# A helical minibinder on the surface of a putative integrase-resolvase

The surface this binder covers is a patch of helical leucines and phenylalanines bordered by loops and charged side chains. It belongs to a putative site-specific integrase-resolvase from *Haloechinothrix halophila*, possibly just one domain of that protein.

Target sequence: MSALLDDHGRLTKDEIESLPRVLTPSEFARLFGVGKSTVYDAIGTGRLPIEPIRIGNRWMFPTLPVIRLLGYEADRAAAEEGR

Starting binder, 94 residues: PSELDRLVREHRRAVAEVEALARAVGDGRDTRKARVFLVIVKAGSLHKVEELRRALARARGRRRRAARIRRQIRGQAAKLRRKVREVRAILAAQ

Predicted complex (target, then binder):
């Protein structure tokens, strides 16, 4: 299990603010502490909690739904206002 | 029942363990990431076993390849059970 689970898994405001607007499957995997291949295996199954979108020939995960799922929505909004 | 049938049932039982733990951990601030982790791992494992079953059908007559694929299916169930134990251990440490 990744350090994200061991440390209560919270991102700092700086980390949340610096996330790109879309995540690659690799970035998504790192955020949840799963292997990249596990994420790729799950794309298209209808079982992911956040469905990726296609941008060109690549799969990308929209960041805002990910932040909402993890409960950071208020933190990101506050950080964006302070920039 | 065939060996494949037993392996698929074993995997289904492991999936059920993941599902039960995901329900039990709930959606609180301290457990939400663990629940999402379990959902992702389940989704990937279900798809992987679907792929392995198709590969096994294509491996008809290829004893060594078929044996390797069956070991991979068994490995998926073991992986899920390992992930359940890991999450339980993390939560119990609170």
């Amino acid at each position: 299990m990744s350090a994200l689970l061991d440390d209560h898994g919270r991102l700092t405001k700086d980390e949340i603010e610096s996330l790109p607007r879309v995540l690659t499957p690799s970035e998504f995997a790192r955020l949840f502490g799963v292997g990249k291949s596990t994420v790729y295996d799950a794309i298209g199954t209808g079982r992911l909690p956040i469905e990726p979108i296609r941008i060109g020939n690549r799969w990308m995960f929209p960041t805002l739904p990910v932040i909402r799922l993890l409960g950071y929505e208020a933190d990101r909004a506050a950080a964006e206002e302070g920039r | 029942p065939s060996e494949l049938d037993r392996l698929v049932r074993e995997h289904r039982r492991a999936v059920a363990e993941v599902e039960a733990l995901a329900r039990a951990v709930g959606d609180g601030r301290d457990t939400r990431k663990a629940r999402v982790f379990l959902v992702i791992v389940k989704a990937g494992s279900l798809h992987k076993v679907e792929e392995l079953r198709r590969a096994l059908a294509r491996a008809r007559g290829r004893r060594r390849r078929a044996a390797r694929i069956r070991r991979q299916i068994r490995g998926q169930a073991a992986k899920l059970r390992r992930k359940v134990r890991e999450v339980r251990a993390i939560l119990a440490a609170q």

All structures and binding outcomes here are computed, not measured. Each round mutates the incumbent, the best binder so far, and is compared with it.

## Helix 2 and the patch around target Phe32

Q: In round 1, what does Lys33His do in the binder's second helix?

A: Predicted binding is essentially unchanged, so the starting design stays. Lysine packs against target Leu5 and Leu70. Histidine keeps Leu70, exchanges Leu5 for Leu4 and Gly9, and hydrogen-bonds to the Gly9 backbone, apparently an even trade.

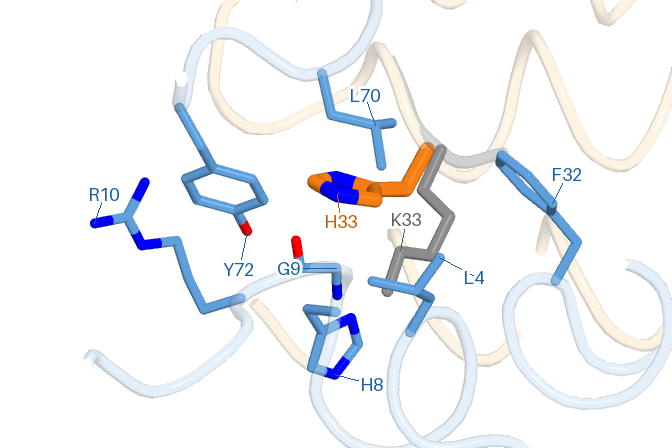
Lys33His near target Leu4, Gly9 and Leu70, with the old side chain gray, the new one orange and target residues blue. Throughout, dashed lines are the polar contacts of just the one model drawn; the text goes by what most predictions agree on, which may be fewer bonds.

Q: Round 2 tries Phe37Leu+Val39Ile on the same helix. What happens?

A: Predicted affinity increases, making this the new incumbent. Leu37 keeps phenylalanine's contacts with target Gly33 and Val34 and adds Phe32, while Ile39 only grazes target Pro49, where valine packed. Binder Lys83 also gains a hydrogen bond to the target Gly33 backbone. A smaller residue 37 may let the helix settle better, but neither mutation is tested alone.

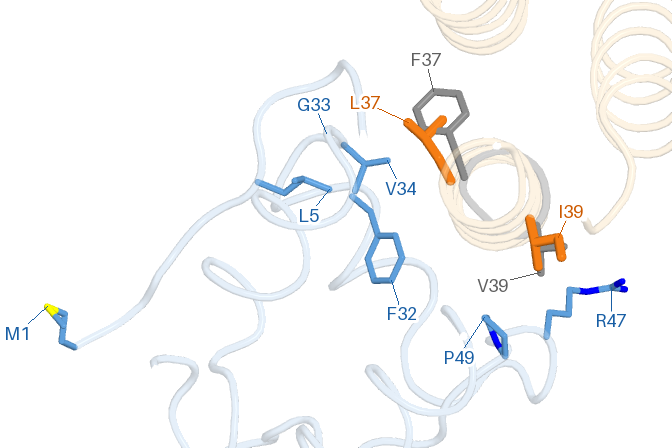
Phe37Leu+Val39Ile beside target Phe32, Gly33, Val34 and Pro49.

Q: How does Lys33His+Lys83Arg fare in round 3?

A: Computed binding holds level, and neither mutation is kept. His33 loses lysine's hydrogen bond to the target Leu31 backbone but forms one with Tyr72. Arg83, on helix 3, preserves the bond to the target Gly33 backbone.

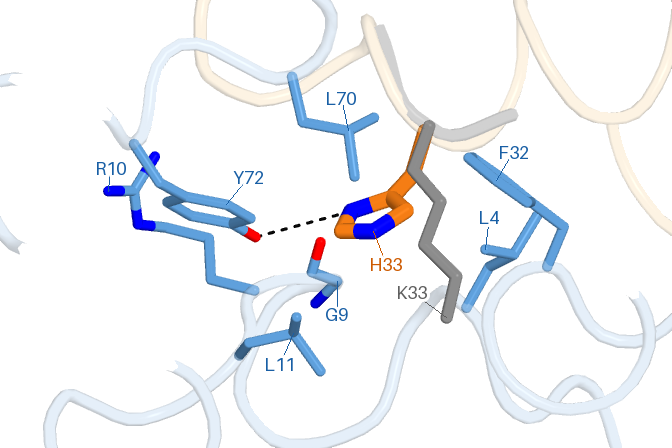
Lys33His among target Leu4, Phe32, Leu70 and Tyr72.

## The target's Arg47 loop and the flanks

Q: Round 4 enlarges a helix 2 side chain with Ala43Leu. What follows?

A: Predicted binding is improved, and Leu43 joins the incumbent. Alanine reaches only target Arg47, whereas leucine also packs against Ala42 and Leu48. It probably fills nonpolar space that a methyl group leaves open.

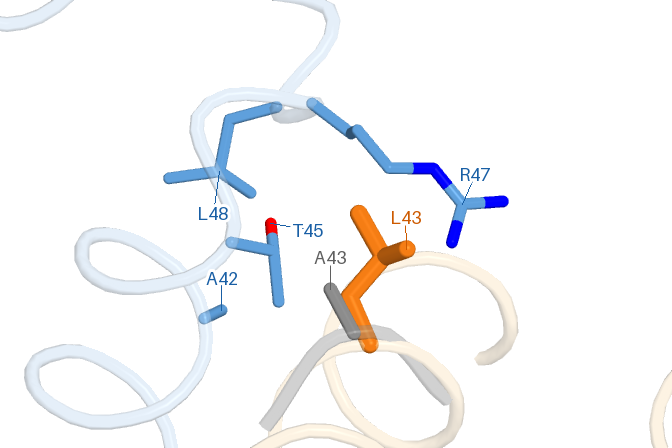
Ala43Leu beside target Ala42, Arg47 and Leu48.

Q: What about Asp30Gly+Leu46Met, in round 5?

A: Predicted affinity barely moves, so the incumbent stands. Before and after, loop residue 30 only brushes the target around Arg10, and residue 46 skims target Arg47. Both seem too peripheral to matter much.

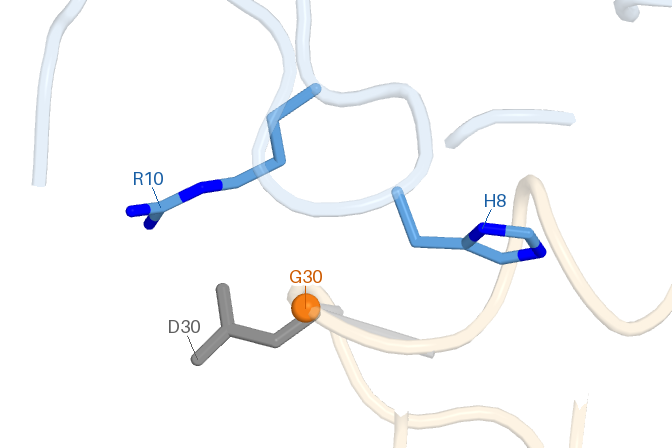
Asp30Gly near target His8 and Arg10.

Q: Round 6 makes two conservative swaps, Ile39Val+Ile40Leu. With what result?

A: Computed binding goes down sharply, and the pair is dropped. Leu40 still meets target Phe28 and Phe32, but binder Leu37, Val41 and Lys48 lose their packing on target Phe32, Val34 and Asp41, respectively. Since residue 39 hardly touches the target, the altered branching at 40 is the likelier cause, though it is not isolated.

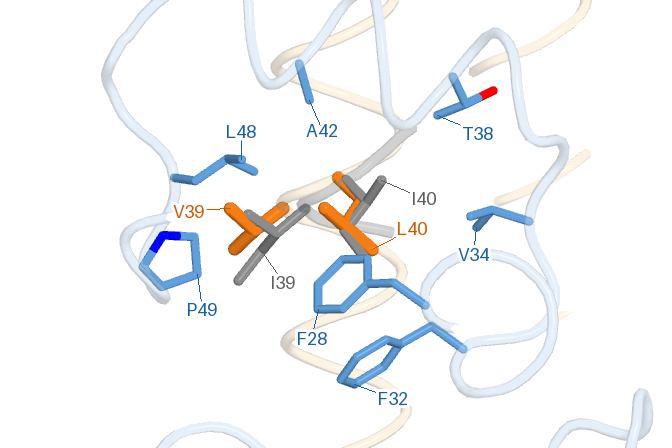
Ile39Val+Ile40Leu near target Phe28, Phe32, Leu48 and Pro49.

Q: What does round 7 get from Lys33Arg+Lys48Glu?

A: Predicted affinity decreases, and both lysines stay. Arg33 adds a salt bridge to target Asp7, but Glu48 puts a negative charge beside target Asp41, where lysine packed. Repulsion plausibly outweighs the new bridge, although the two effects cannot be separated.

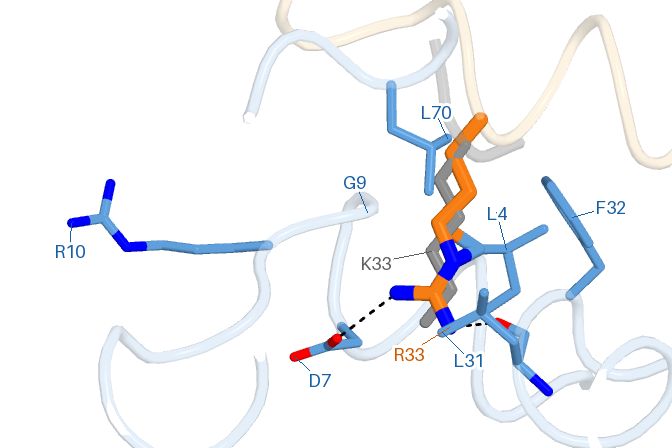
Lys33Arg near target Asp7, Gly9, Leu31 and Leu70.

Q: And Val36Leu+Leu43Ile, in round 8?

A: This variant is much less likely to bind, by the model, and is set aside. Leu36 keeps valine's partners, target Phe32 and Leu69. Ile43 loses target Leu48 and picks up Thr45, while binder His47 loses target Gly44. Shape seems to count as well as hydrophobicity, but either mutation could be responsible.

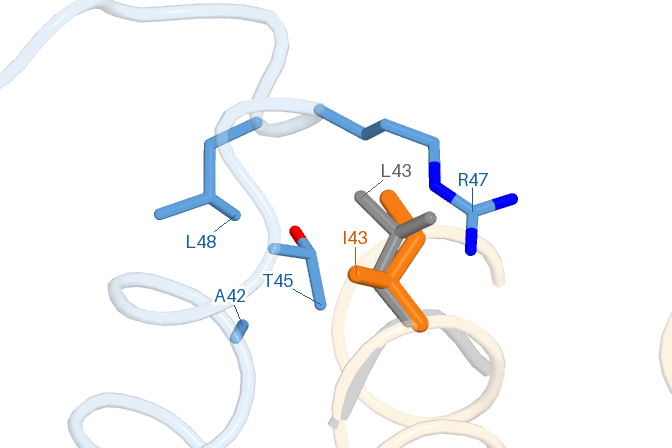
Leu43Ile beside target Ala42, Thr45, Arg47 and Leu48.

## The target's amino terminus and Leu70

Q: Round 9 moves to helix 3 with Val87Ala. What is the effect?

A: Predicted binding is about the same, and valine remains. Valine has no consistent target contact. Alanine packs against target Leu4, but binder Lys83 loses its backbone hydrogen bond, perhaps offsetting any benefit.

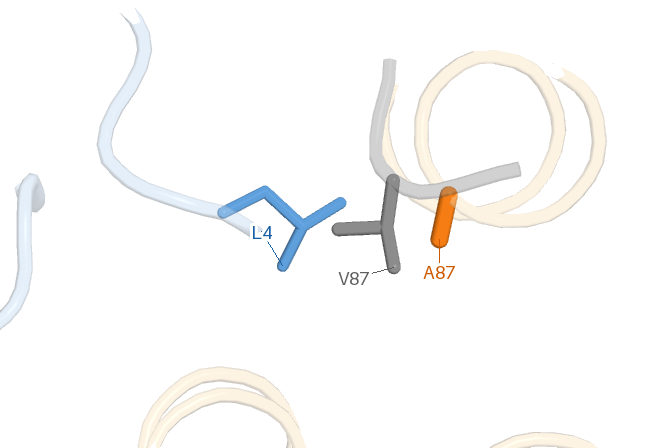
Val87Ala beside target Leu4.

Q: How does the binder respond to Arg32Trp in round 10?

A: Predicted affinity decreases steeply, so arginine stays. Arg32 lies against target Leu70, whereas with tryptophan the model finds no reliable placement for the binder. A rigid indole may not fit where a flexible chain does.

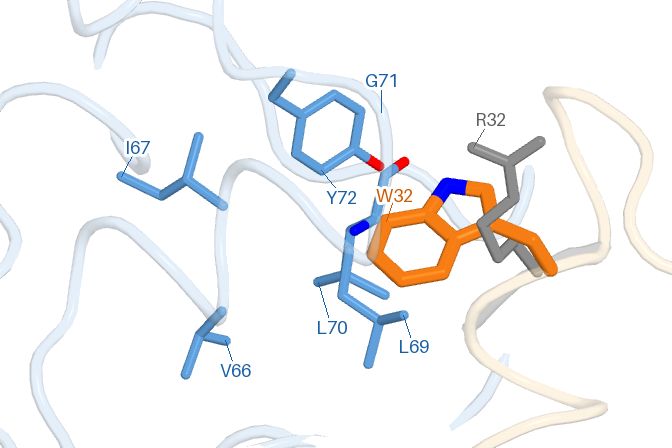
Arg32Trp laid onto the incumbent's pose, near target Leu69, Leu70 and Gly71.

Q: Round 11 combines Leu46Met+Ile90Val. What comes of it?

A: Computed binding shows no real change, and the incumbent continues. Met46 skims target Arg47 as leucine does, and residue 90 swaps a faint touch on target Leu5 for one on His8.

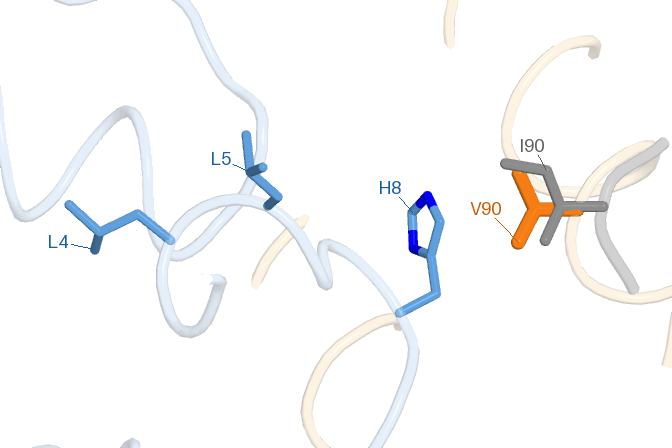
Ile90Val near target Leu4, Leu5 and His8.

Q: What does Arg29His+Ile90Glu bring in round 12?

A: Predicted affinity stays level, so neither is adopted. In the binder's loop, His29 replaces a like-charge encounter with target Arg10 by a hydrogen bond, while Glu90 has no lasting contact. The contacts do not explain why that friendlier pairing yields nothing.

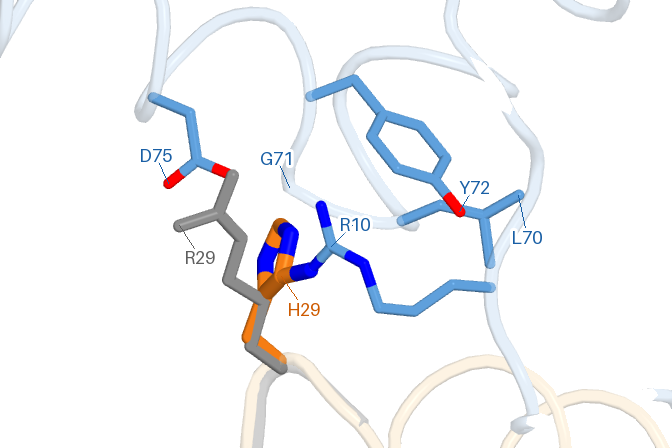
Arg29His near target Arg10, Gly71 and Asp75.

## Along the face of helix 2

Q: In round 13, what is the result of Leu43Pro+His47Asn?

A: Predicted binding is greatly reduced, and the pair is discarded. The incumbent's Leu43 covers target Ala42, Arg47 and Leu48, and its His47 covers Asp41, Gly44 and Thr45. The variant cannot be placed with confidence. Proline lacks the backbone NH that a helix needs and may distort it, though asparagine could contribute too.

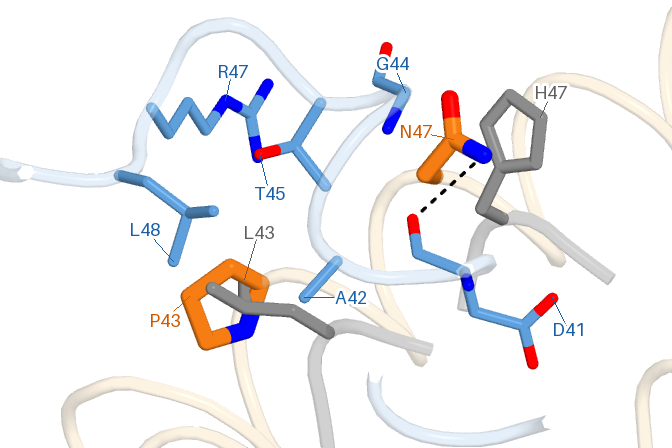
Leu43Pro+His47Asn near target Asp41, Thr45, Arg47 and Leu48.

Q: Round 14 tries Val36Ile+Leu37Gly. How does it do?

A: Computed binding goes up, and this becomes the incumbent. Ile36 offers an extra carbon to the same target Phe32 and Leu69, while Gly37 nearly gives up leucine's contacts with Phe32 and Val34. Binder Ile40 now reaches target Val34, and binder Lys33 packs against target Leu31. The helix may sit more snugly, but the credit belongs to the pair.

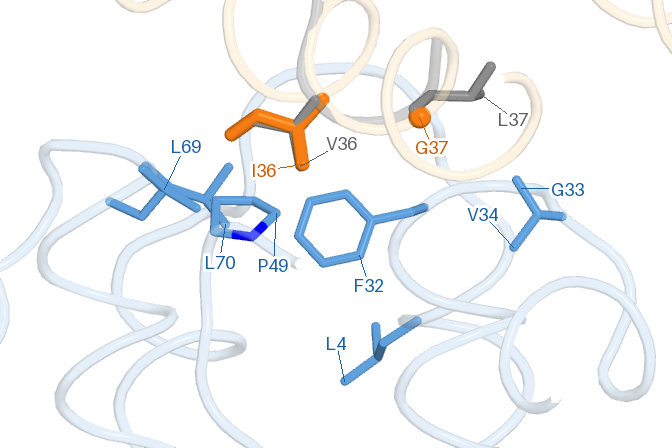
Val36Ile+Leu37Gly beside target Phe32, Val34 and Leu69.

## Target Asp41 and the His8 loop

Q: What happens with Lys33His+Lys48Arg in round 15?

A: Predicted binding is effectively unchanged, and the lysines remain. Lys33 now hydrogen-bonds to the backbone of target Asp7, His8, Gly9 and Leu31, of which histidine retains His8 and Leu31. Arg48 adds a salt bridge to target Asp41.

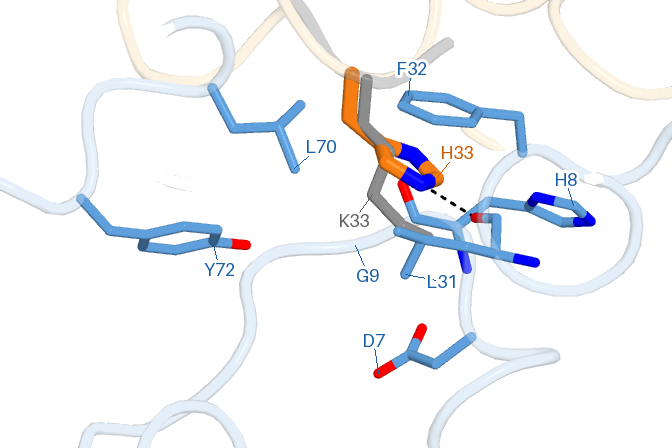
Lys33His near target Asp7, His8, Gly9 and Leu31.

Q: And Lys48Arg alone, in round 16?

A: Computed binding is about the same, leaving the incumbent in place. The salt bridge to target Asp41 forms again, but lysine already supplies positive charge there, so arginine may add little.

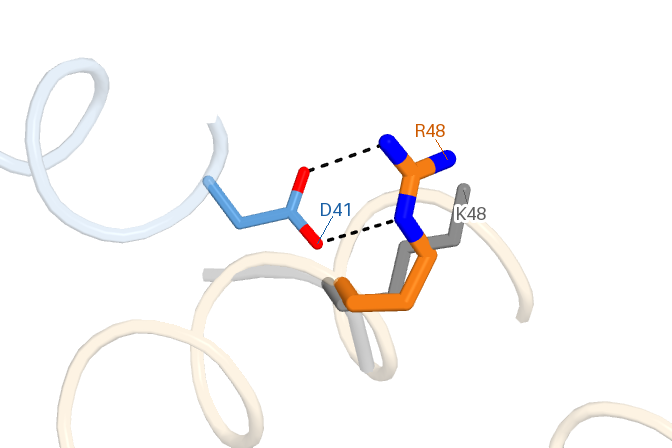
Lys48Arg beside target Asp41.

Q: What does Gly37Arg+Lys48Arg do in round 17?

A: The variant is about as likely to bind, by the model, and is not kept. Arg48 bridges to target Asp41 as before. Despite its length, Arg37 only grazes target Phe32, Gly33 and Val34, suggesting that it can bend away from the interface.

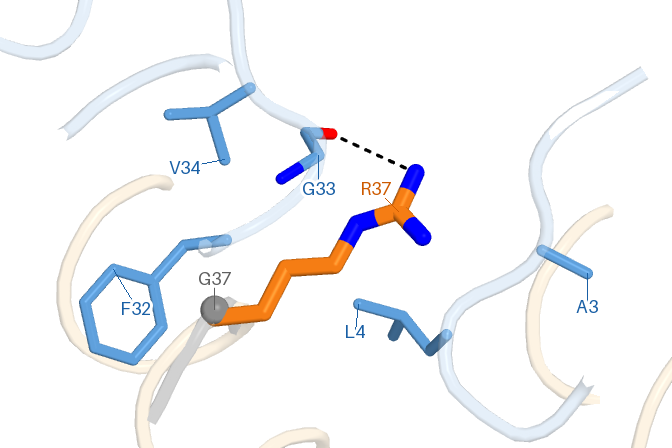
Gly37Arg near target Phe32, Gly33 and Val34.

Q: Round 18 introduces Lys33Trp+His47Lys. What is the outcome?

A: Predicted affinity decreases markedly, and the incumbent stays. No dependable pose emerges. Tryptophan is probably too bulky for lysine's place between target His8 and Leu31, but replacing binder His47, which packs around target Thr45, may matter as well.

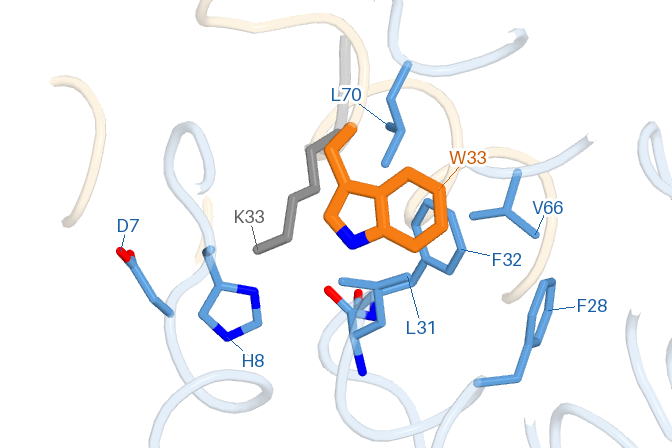
Lys33Trp laid onto the incumbent's pose, among target His8, Leu31, Phe32 and Leu70.

## The whole interface

The best design comes from round 14 and differs from the start by Val36Ile+Phe37Gly+Val39Ile+Ala43Leu. Its predicted binding is greatly improved, and its interface is modelled with confidence.

Final binder: PSELDRLVREHRRAVAEVEALARAVGDGRDTRKARIGLIIVKLGSLHKVEELRRALARARGRRRRAARIRRQIRGQAAKLRRKVREVRAILAAQ

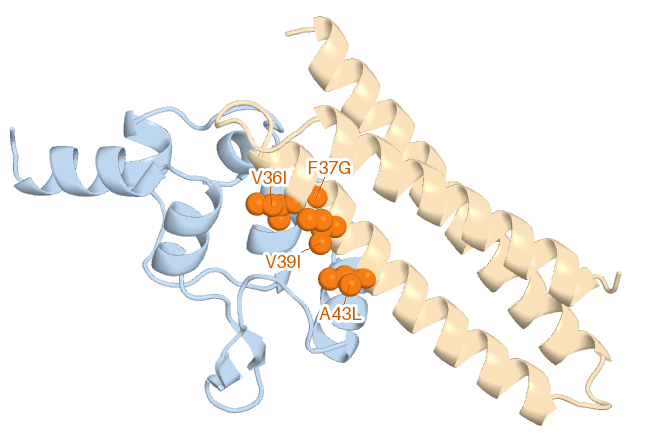
The final complex, with the target pale blue, the binder pale orange and side chains that differ from the start as orange spheres.

What does this target want? The predictions favor a hydrophobic stripe on the binder's helix 2: Ile36 against target Phe32 and Leu69, Ile40 against Phe28, Phe32, Val34 and Leu48, and Leu43 against Arg47 and Leu48. Branching appears important, since both variants that reshuffle it do badly.

Around that stripe, they favor binder Arg32 on target Leu70, lysine or histidine at 33 for backbone hydrogen bonds, His47 near target Thr45, and lysine or arginine at 48 facing target Asp41. Binder positions 29, 30, 37, 46, 87 and 90 tolerate the substitutions tried.

The predictions disfavor tryptophan at binder position 32. With less certainty, because these mutations come in pairs, they also argue against tryptophan at 33, proline at 43, replacing His47, and a negative charge at 48.